The starting design was a 122-residue nanobody, modelled with all three of its binding loops (CDR1, CDR2 and CDR3) against a mostly helical site on a terminase from Sphingomonas sp. S-NIH.Pt15_0812. Every structure and effect described here came from computational prediction, and none was measured.

Target sequence: MLAPITDAIDPHANRRFAREVRDAREVRDARERRWRLAQHGYYAAQAYREHCTHMLRAAEIVHWRFDLPEAAEAARAQLSLVKAIDRLMATPAPTIGALRLKQKLRKVDGGRDRWEQAIMRDEQSLTGKV

Starting nanobody: EVQLQASGGGLVQAGGSLRLSCAASGSSFSVYAMAWYRQSPGKERELVAKSIDERTDYADSVKGRFTISNDAAKNTVDLQMNSLKPEDTAVYYCNARVTRRVFGGPFVQSVWGQGTQVTVSS

In silico complex, binder last:
């Protein structure tokens, strides 16, 4: 006599479900890792630009002239910071906190239209997660 | 954003005087250096006077005749030009080095004003 099928747990179904939960967790964790990496890159570029800014100002005061190599390095640091912000914007925000960082960056110094679409995409993606 | 407005140019007889003024405006900035440059037709732009952290210097051709001064309260720098000569005829430009906040941190920016014509007739 075969055992009743009702309430029996299929061992393969449980393993498939556990695998699906693990896979979803891994996708979420990878997305958060990519965000943290992009965010760290932004903070590092901001710190380096700040360092170069201070070195340029100090060099102009100490050396008493304007045509210093520190100016070129500060300009490169500014370009690197803009690129780091572009990478941050291109990385999907995994949380509302990440979205708020993007919104703050858009508003600084009068806002930036170039980041508008990335922020709108995140807003749409995160509204269904309330 | 920081903007510079230069003024005070014009036509003057040799031996006369003019006072140029350059005013910086904008939000959340500080000026640590200012300079005046001039450019005559067919020549490269040359430094006339600079002020970096309250120290001043002048091109040899204008020493004793020109004085740069600033007013930190008004964010202005003036160039007093005395004993003017026809060879001082040029378009004069002011330049400022400012520290301002961009993307949450300090950034040095070089800002130029519009030129103002100075013409010295003999």
């Amino acid at each position: 006599m075969l055992a009743p099928i009702t309430d029996a747990i299929d061992p393969h179904a449980n393993r498939r479900f556990a695998r699906e939960v693990r896979d979803a967790r891994e996708v979420r964790d990878a997305r958060e890792r990519r965000w943290r990496l992009a965010q760290h890159g932004y903070y590092a570029a901001q710190a380096y630009r700040e360092h170069c800014t201070h070195m340029l100002r100090a060099a102009e005061i100490v050396h008493w002239r304007f045509d210093l190599p520190e100016a070129a390095e500060a300009a490169r640091a500014q370009l690197s910071l803009v690129k780091a912000i572009d990478r941050l914007m291109a990385t999907p925000a995994p949380t509302i906190g990440a979205l708020r960082l993007k919104q703050k960056l858009r508003k600084v110094d009068g806002g930036r239209d170039r980041w508008e679409q990335a922020i709108m995409r995140d807003e749409q993606s995160l509204t269904g997660k309330v | 954003e920081v903007q510079l407005q230069a003024s005070g140019g014009g036509l003057v007889q040799a031996g006369g005087s003019l006072r140029l003024s350059c005013a910086a405006s904008g939000s959340s900035f500080s000026v640590y250096a200012m300079a005046w440059y001039r450019q005559s037709p067919g020549k490269e732009r040359e430094l006339v006077a600079k002020s970096i952290d309250e120290r001043t210097d002048y091109a040899d051709s204008v020493k004793g005749r020109f004085t740069i001064s600033n007013d930190a309260a008004k964010n202005t720098v003036d160039l007093q030009m005395n004993s003017l000569k026809p060879e001082d005829t040029a378009v004069y430009y002011c330049n400022a080095r400012v520290t301002r906040r961009v993307f949450g941190g300090p950034f040095v920016q070089s800002v130029w004003g519009q030129g103002t014509q100075v013409t010295v007739s003999s």

Numbering runs sequentially along each chain and follows no antibody scheme. In CDR1, the binder's Tyr32 lay against target Arg57 and hydrogen-bonded to target Glu60. The binder's Ala33 and its CDR2 residues Lys50, Ile52, Arg55 and Asp57 gathered around target Trp64 and Phe66, two aromatic loop residues.

In CDR3, the binder's Arg97 and Arg100 formed salt bridges with target Glu60 and Asp109, respectively. The loop's backbone hydrogen-bonded to target Gln46, Arg49 and Thr53, and its Phe103 rested on a hydrophobic patch of target Leu81, Ile85 and Trp115. Each trial made several replacements in the parent sequence, meaning the best design up to that point.

Trial 1 changed serine 28 to aspartate, tyrosine 32 to arginine and arginine 97 to tyrosine. Afterwards, predicted affinity was much lower, and the nanobody could not be placed reliably. Binder position 28 had no regular contact, but the other two replacements altered both partners of target Glu60. They also put a positive charge where the binder had met target Arg57, a possible source of repulsion.

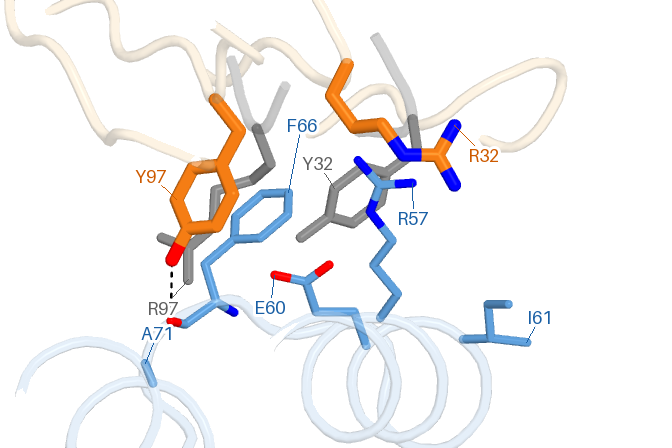
Arginine 97 to tyrosine and tyrosine 32 to arginine near target Arg57, Glu60 and Phe66, with old side chains gray, new ones orange and target residues blue. Only one of the repeated predictions is pictured each time, with dashes for its possible hydrogen bonds; the text follows the consensus of the predictions, so the two can differ.

Trial 2 changed alanine 35 to valine, isoleucine 52 to leucine and phenylalanine 103 to tyrosine. Together, these helped predicted binding. The binder's Val35 packed against target Phe66, which alanine had only grazed, and its Leu52 stayed on target Trp64 and Phe66. Its Tyr103 kept the hydrophobic patch, extended to target Leu105 and Val108, and hydrogen-bonded to target Asp109. Tyrosine may suit a greasy surface with a polar rim, although fuller packing at position 35 could matter as much. All three replacements were carried forward.

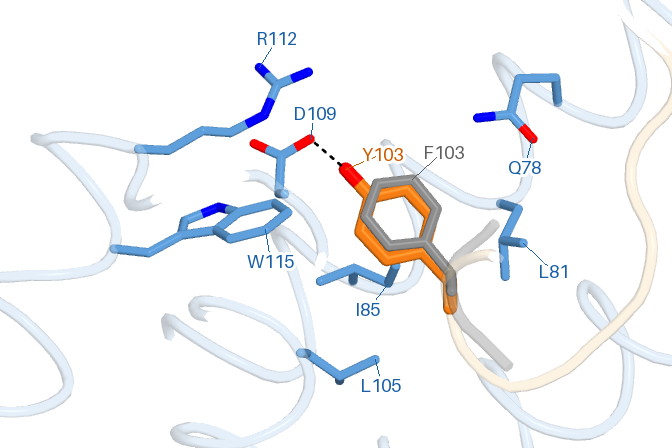
Phenylalanine 103 to tyrosine among target Leu81, Ile85, Asp109 and Trp115.

In trial 3, the variant with leucine 52 to asparagine and arginine 55 to tyrosine was predicted to bind far less strongly. No dependable complex emerged. Both original binder residues had lain on target Trp64, and the leucine also on Phe66. A small polar amide is a poor cover for aromatic rings, which may explain the loss, though the tyrosine could have contributed.

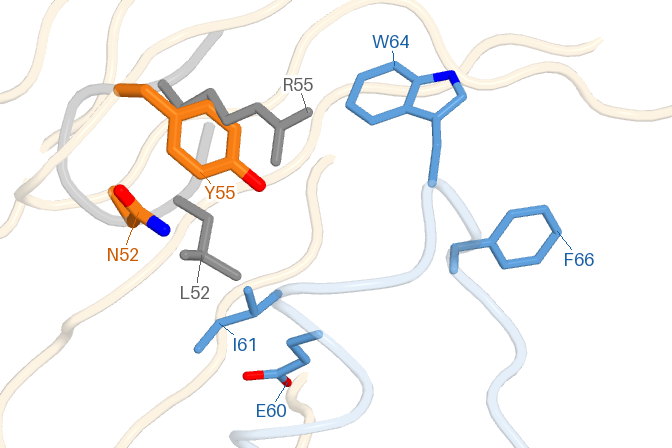
Leucine 52 to asparagine and arginine 55 to tyrosine beside target Trp64 and Phe66.

Trial 4, tyrosine 103 to phenylalanine with valine 108 to glutamine, left a weaker predicted binder. The binder's Phe103 still occupied the hydrophobic patch but lacked the hydrogen bond to target Asp109. Its Gln108 touched target Thr53 and Arg57 but not Leu56, which valine had reached. Losing either the hydroxyl or that nonpolar contact could account for the decline.

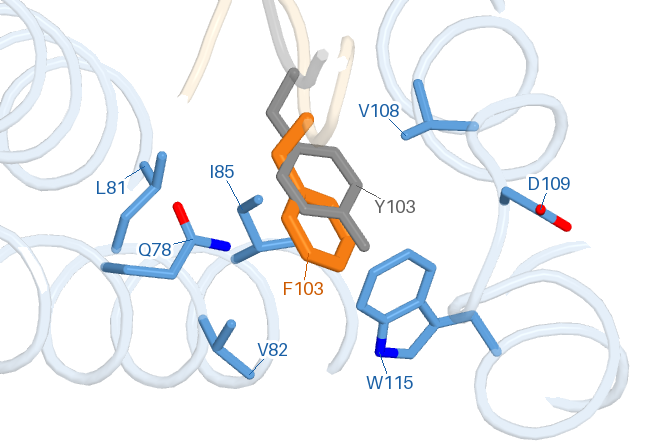
Tyrosine 103 to phenylalanine near target Leu81, Ile85, Asp109 and Trp115.

In trial 5, glycine 105 to aspartate, proline 106 to tyrosine and phenylalanine 107 to isoleucine sharply reduced predicted affinity. The binder's position became uncertain. In the parent, this stretch of CDR3 had made a backbone hydrogen bond to target Arg49 and packed on target Arg49, Glu50 and Gln78. Glycine permits unusual backbone angles and proline restricts them, so replacing both may have undone the loop's shape.

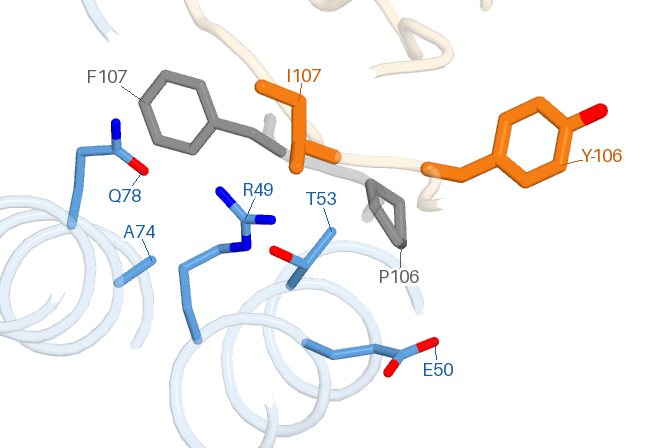
Proline 106 to tyrosine and phenylalanine 107 to isoleucine near target Arg49, Glu50 and Gln78.

Trial 6 changed arginine 100 to tyrosine and phenylalanine 107 to tyrosine, after which computed affinity was higher. The binder's Arg100 had already lost its starting salt bridge in this parent, and tyrosine found no steady partner either. Its Tyr107 lay against target Arg49 and Gln78, just as phenylalanine had. The contacts did not explain the gain. Both replacements entered the parent sequence.

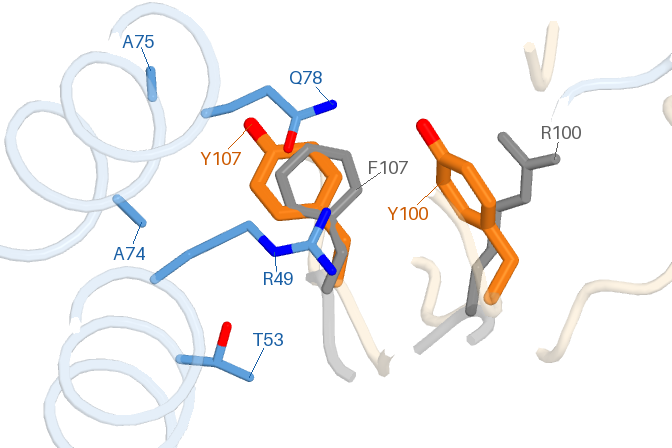
Phenylalanine 107 to tyrosine and arginine 100 to tyrosine, shown with target Arg49, Ala74 and Gln78.

In trial 7, lysine 50 to tyrosine with tyrosine 103 to phenylalanine badly hindered predicted binding. The binder's Tyr50 still packed on target Trp64 and Phe66, but lysine's hydrogen bond to the Trp64 backbone was gone. Its Phe103 remained on the hydrophobic patch, while its Ala33 left target Phe66. A new salt bridge from binder Asp53 to target Arg57 was not enough to compensate. Lysine may fit here because it offers both a nonpolar stem and a hydrogen-bonding tip.

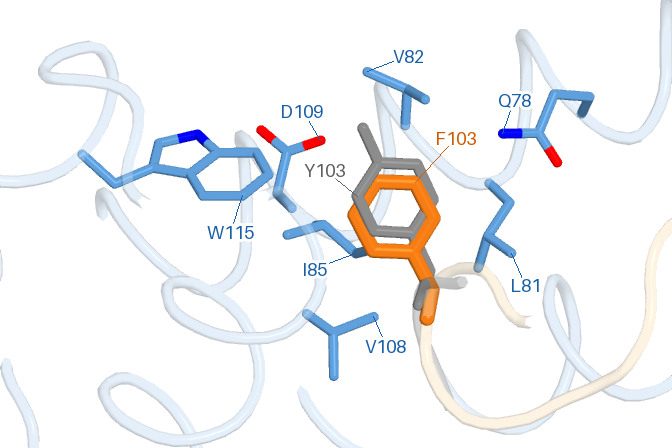
Tyrosine 103 to phenylalanine against target Leu81, Val82, Ile85 and Trp115.

The trial 8 variant, tyrosine 32 to asparagine with tyrosine 103 to valine, was expected to bind much less strongly. It had no trustworthy placement. Two rings were removed at once, one from target Arg57 and Glu60 and the other from the patch around target Ile85. The shorter side chains presumably could not span those surfaces.

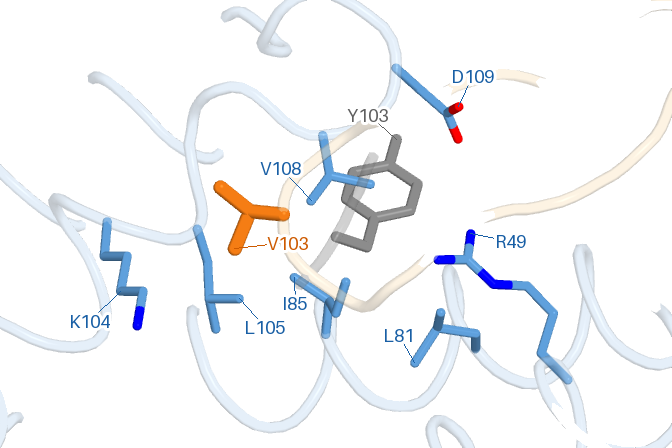
Tyrosine 103 to valine near target Leu81, Ile85 and Asp109.

Trial 9 combined tyrosine 32 to threonine, lysine 50 to arginine and leucine 52 to glycine, leaving a far weaker binder in the prediction. The binder's Thr32 only brushed target Arg57 and lost Glu60. Its Arg50 touched target Trp64 without the backbone hydrogen bond, and its Gly52 made no lasting contact. Much of the packing had been stripped away, and keeping a positive charge at position 50 did not preserve lysine's interactions.

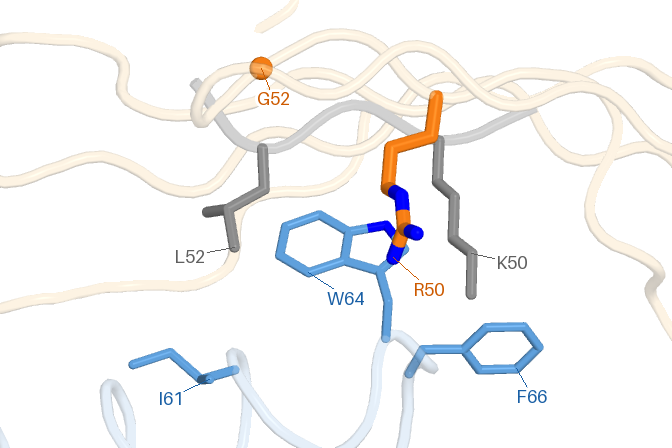
Lysine 50 to arginine and leucine 52 to glycine beside target Ile61, Trp64 and Phe66.

In trial 10, arginine 55 to glutamine, tyrosine 103 to histidine and tyrosine 107 to tryptophan greatly reduced modelled affinity. The binder shifted, its Gln55 left target Trp64, and its Lys50 lost the backbone hydrogen bond there. Its Trp107 kept the same neighbours as tyrosine. Its His103 hydrogen-bonded to target Asp109 but gave up target Val82 and Trp115, suggesting that this bond could not make up for lost packing.

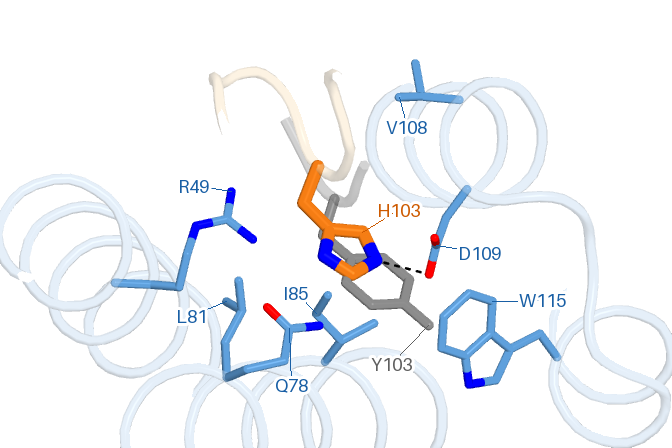
Tyrosine 103 to histidine near target Leu81, Ile85, Asp109 and Trp115.

Trial 11 changed valine 35 to alanine, arginine 97 to leucine and tyrosine 107 to aspartate. Predicted affinity was far lower, with no credible binding orientation. The first two replacements shortened side chains touching target Phe66 and removed the salt bridge to target Glu60. Aspartate might have paired with target Arg49, but it lacked the flat ring that had lain against Arg49 and Gln78.

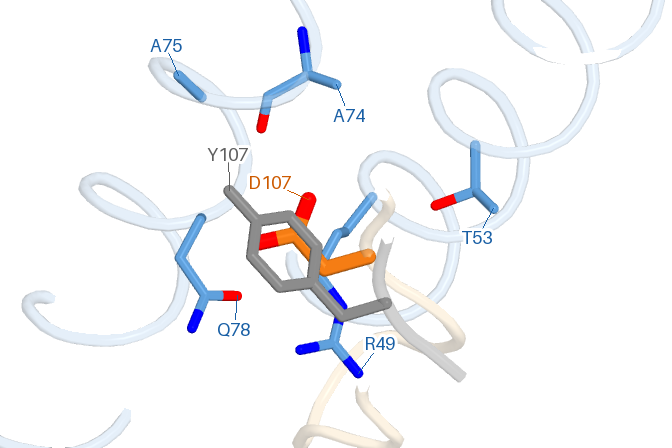
Tyrosine 107 to aspartate, with the variant laid onto the parent's pose, near target Arg49 and Gln78.

In trial 12, valine 35 to alanine, leucine 52 to phenylalanine and valine 108 to tyrosine severely hindered predicted binding. Again the placement was unresolved. The binder's Val108 had sat against target Thr53, Leu56 and Arg57, where a large ring may not fit. Crowding at binder position 52 or thinner cover of target Phe66 were also possible causes.

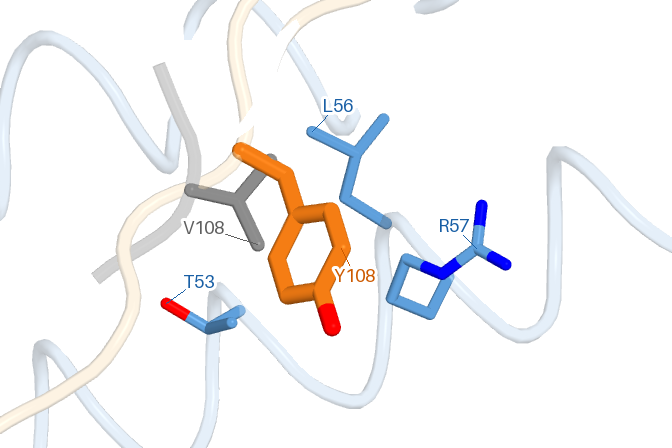
Valine 108 to tyrosine beside target Thr53, Leu56 and Arg57.

The trial 13 variant, arginine 97 to lysine with threonine 99 to serine, was predicted to bind more strongly. The binder's Lys97 stayed on target Phe66 but lost both the salt bridge to Glu60 and a hydrogen bond to the Phe66 backbone. Its Ser99 just grazed target Arg57, where threonine had no consistent contact. Further along, binder Pro106 gained a backbone hydrogen bond to target Arg49 and binder Tyr107 reached target Ala74, while binder Val108 left target Leu56. CDR3 may have settled more favorably, and the salt bridge appeared dispensable. Both replacements were kept.

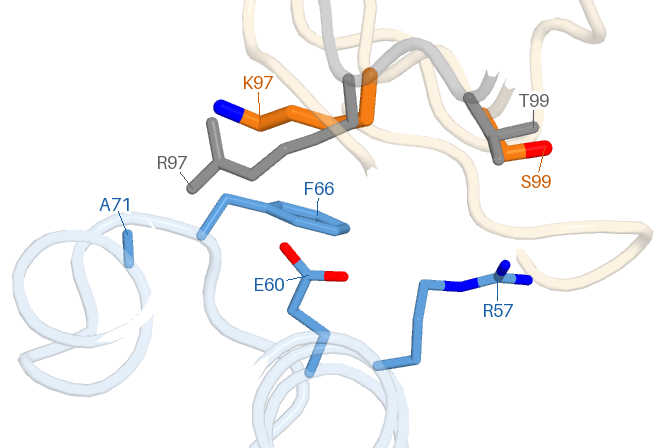
Arginine 97 to lysine and threonine 99 to serine near target Arg57, Glu60 and Phe66.

Trial 14, tyrosine 32 to glutamate with glycine 105 to alanine, left a much weaker predicted binder. No reliable pose was found. Glutamate put a negative charge where the binder had hydrogen-bonded to target Glu60, which probably invited repulsion. Alanine's methyl group may also have disturbed the backbone that bonded to target Arg49.

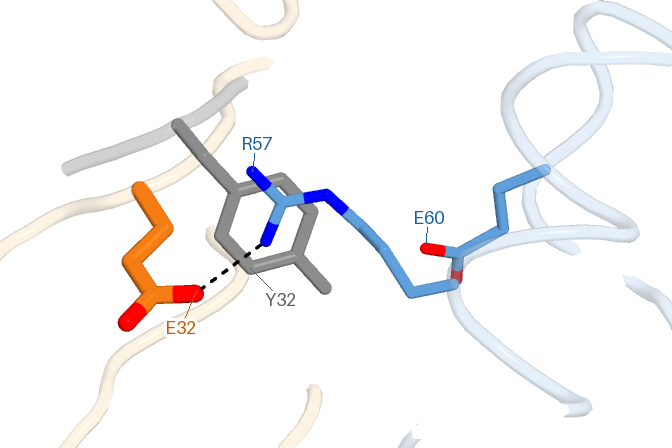
Tyrosine 32 to glutamate beside target Arg57 and Glu60.

In trial 15, tyrosine 32 to arginine, lysine 50 to leucine and aspartate 57 to valine steeply reduced computed affinity. The complex was poorly defined. Both CDR2 replacements put hydrophobic side chains where the binder had met target Trp64, but leucine could not supply lysine's hydrogen bond. The ring against target Arg57 and Glu60 was also gone, so the causes could not be separated.

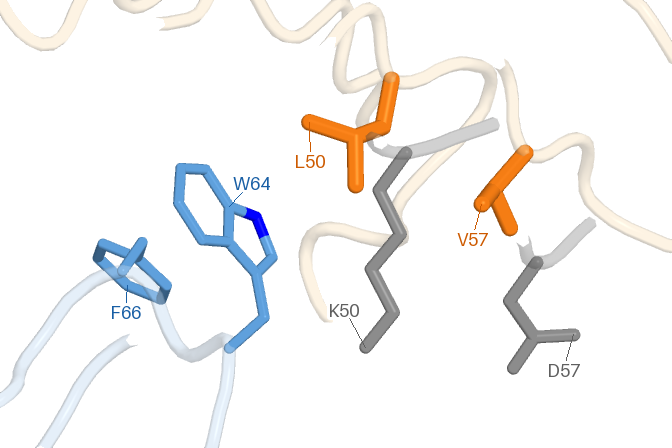
Lysine 50 to leucine and aspartate 57 to valine near target Trp64 and Phe66.

Trial 16 changed lysine 50 to asparagine, tyrosine 103 to threonine and tyrosine 107 to phenylalanine. Expected affinity was much lower, and the nanobody had no convincing placement. Phenylalanine 107 had been accommodated in earlier parents. The likelier causes were therefore asparagine falling short of the target's Trp64 backbone and threonine leaving its hydrophobic patch exposed.

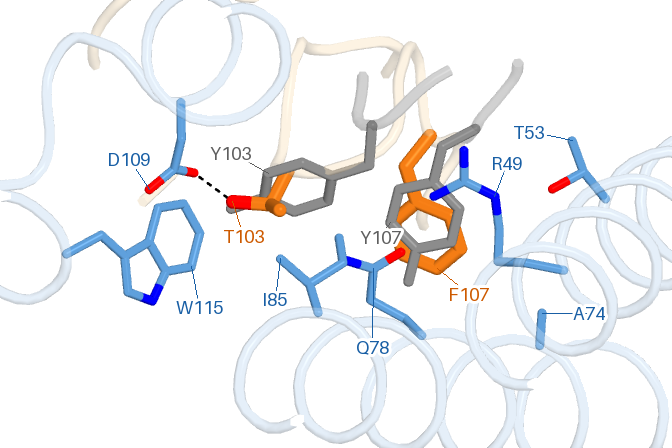
Tyrosine 103 to threonine and tyrosine 107 to phenylalanine near target Arg49, Gln78, Ile85 and Trp115.

In trial 17, aspartate 57 to asparagine with valine 108 to aspartate strongly hindered predicted binding. The binder's Asn57 stayed on target Trp64, and its Asp108 gained a salt bridge with target Arg57. However, binder Ala33 and Val35 came off target Phe66, and the hydrogen bond from binder Lys50 moved from the backbone of target Trp64 to that of Glu60. The new charge pair apparently did not repay the disturbed fit.

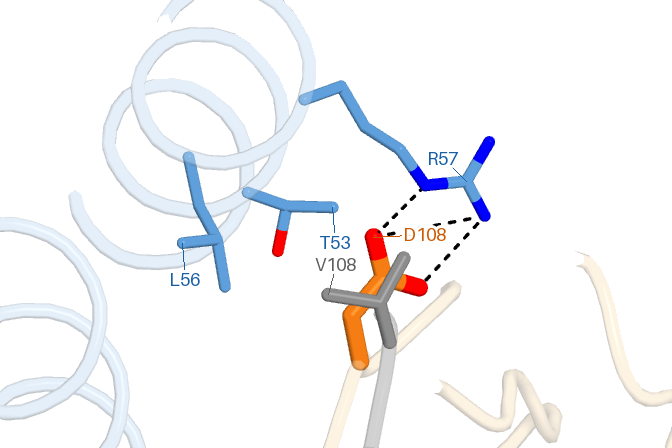
Valine 108 to aspartate beside target Thr53, Leu56 and Arg57.

The trial 18 variant, with tyrosine 32 to tryptophan, leucine 52 to tryptophan and tyrosine 103 to phenylalanine, was predicted to bind less strongly. The binder's Trp32 kept its packing but not the hydrogen bond to target Glu60, and its Phe103 stayed on the hydrophobic patch. Its Trp52 touched only target Ile61. Binder framework residues Tyr37, Arg45 and Leu47 now met the target's aromatic loop, while binder Lys50 lost its hydrogen bond. Retaining rings at 32 and 103 may have limited the damage.

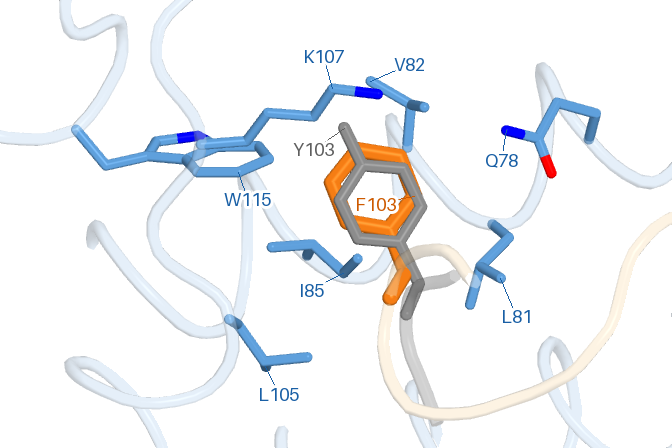
Tyrosine 103 to phenylalanine among target Leu81, Val82, Ile85 and Trp115.

The best design overall was the one from trial 13, which had a confidently modelled interface and far stronger predicted binding than the start. It carried seven replacements: Val35, Leu52, Lys97, Ser99, Tyr100, Tyr103 and Tyr107.

Final nanobody: EVQLQASGGGLVQAGGSLRLSCAASGSSFSVYAMVWYRQSPGKERELVAKSLDERTDYADSVKGRFTISNDAAKNTVDLQMNSLKPEDTAVYYCNAKVSYRVYGGPYVQSVWGQGTQVTVSS

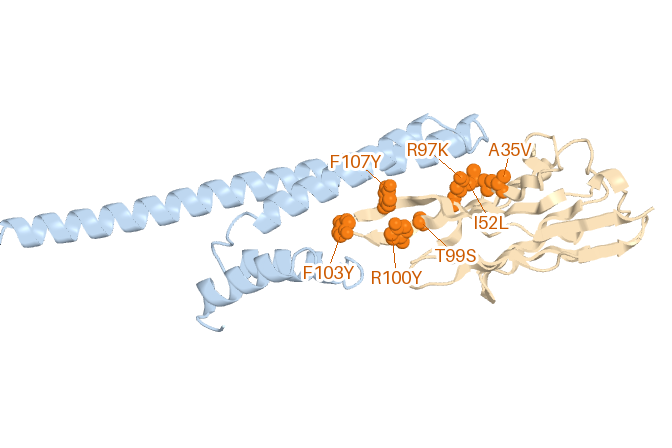
The whole final complex, with the target pale blue, the binder pale orange and side chains that differ from the start as orange spheres.

No replacement was tested alone, so the lessons rest on patterns across trials. At target Trp64 and Phe66, the predictions favor moderate aliphatic side chains, binder Val35 and Leu52, alongside Lys97, Arg55 and a Lys50 that reaches the Trp64 backbone. At target Arg57 and Glu60, they favor tyrosine at binder position 32, offering both a ring and a hydrogen bond.

In CDR3, they favor an aromatic residue, preferably tyrosine, at 103 over target Leu81, Ile85 and Trp115, and another at 107 against target Arg49 and Gln78. They also favor keeping the binder's Gly105 and Pro106, whose backbone meets target Arg49, and its compact, nonpolar Val108. They argue against small or charged residues in place of the rings, against bulky or polar ones at binder positions 52 and 108, and against trading close packing for a salt bridge.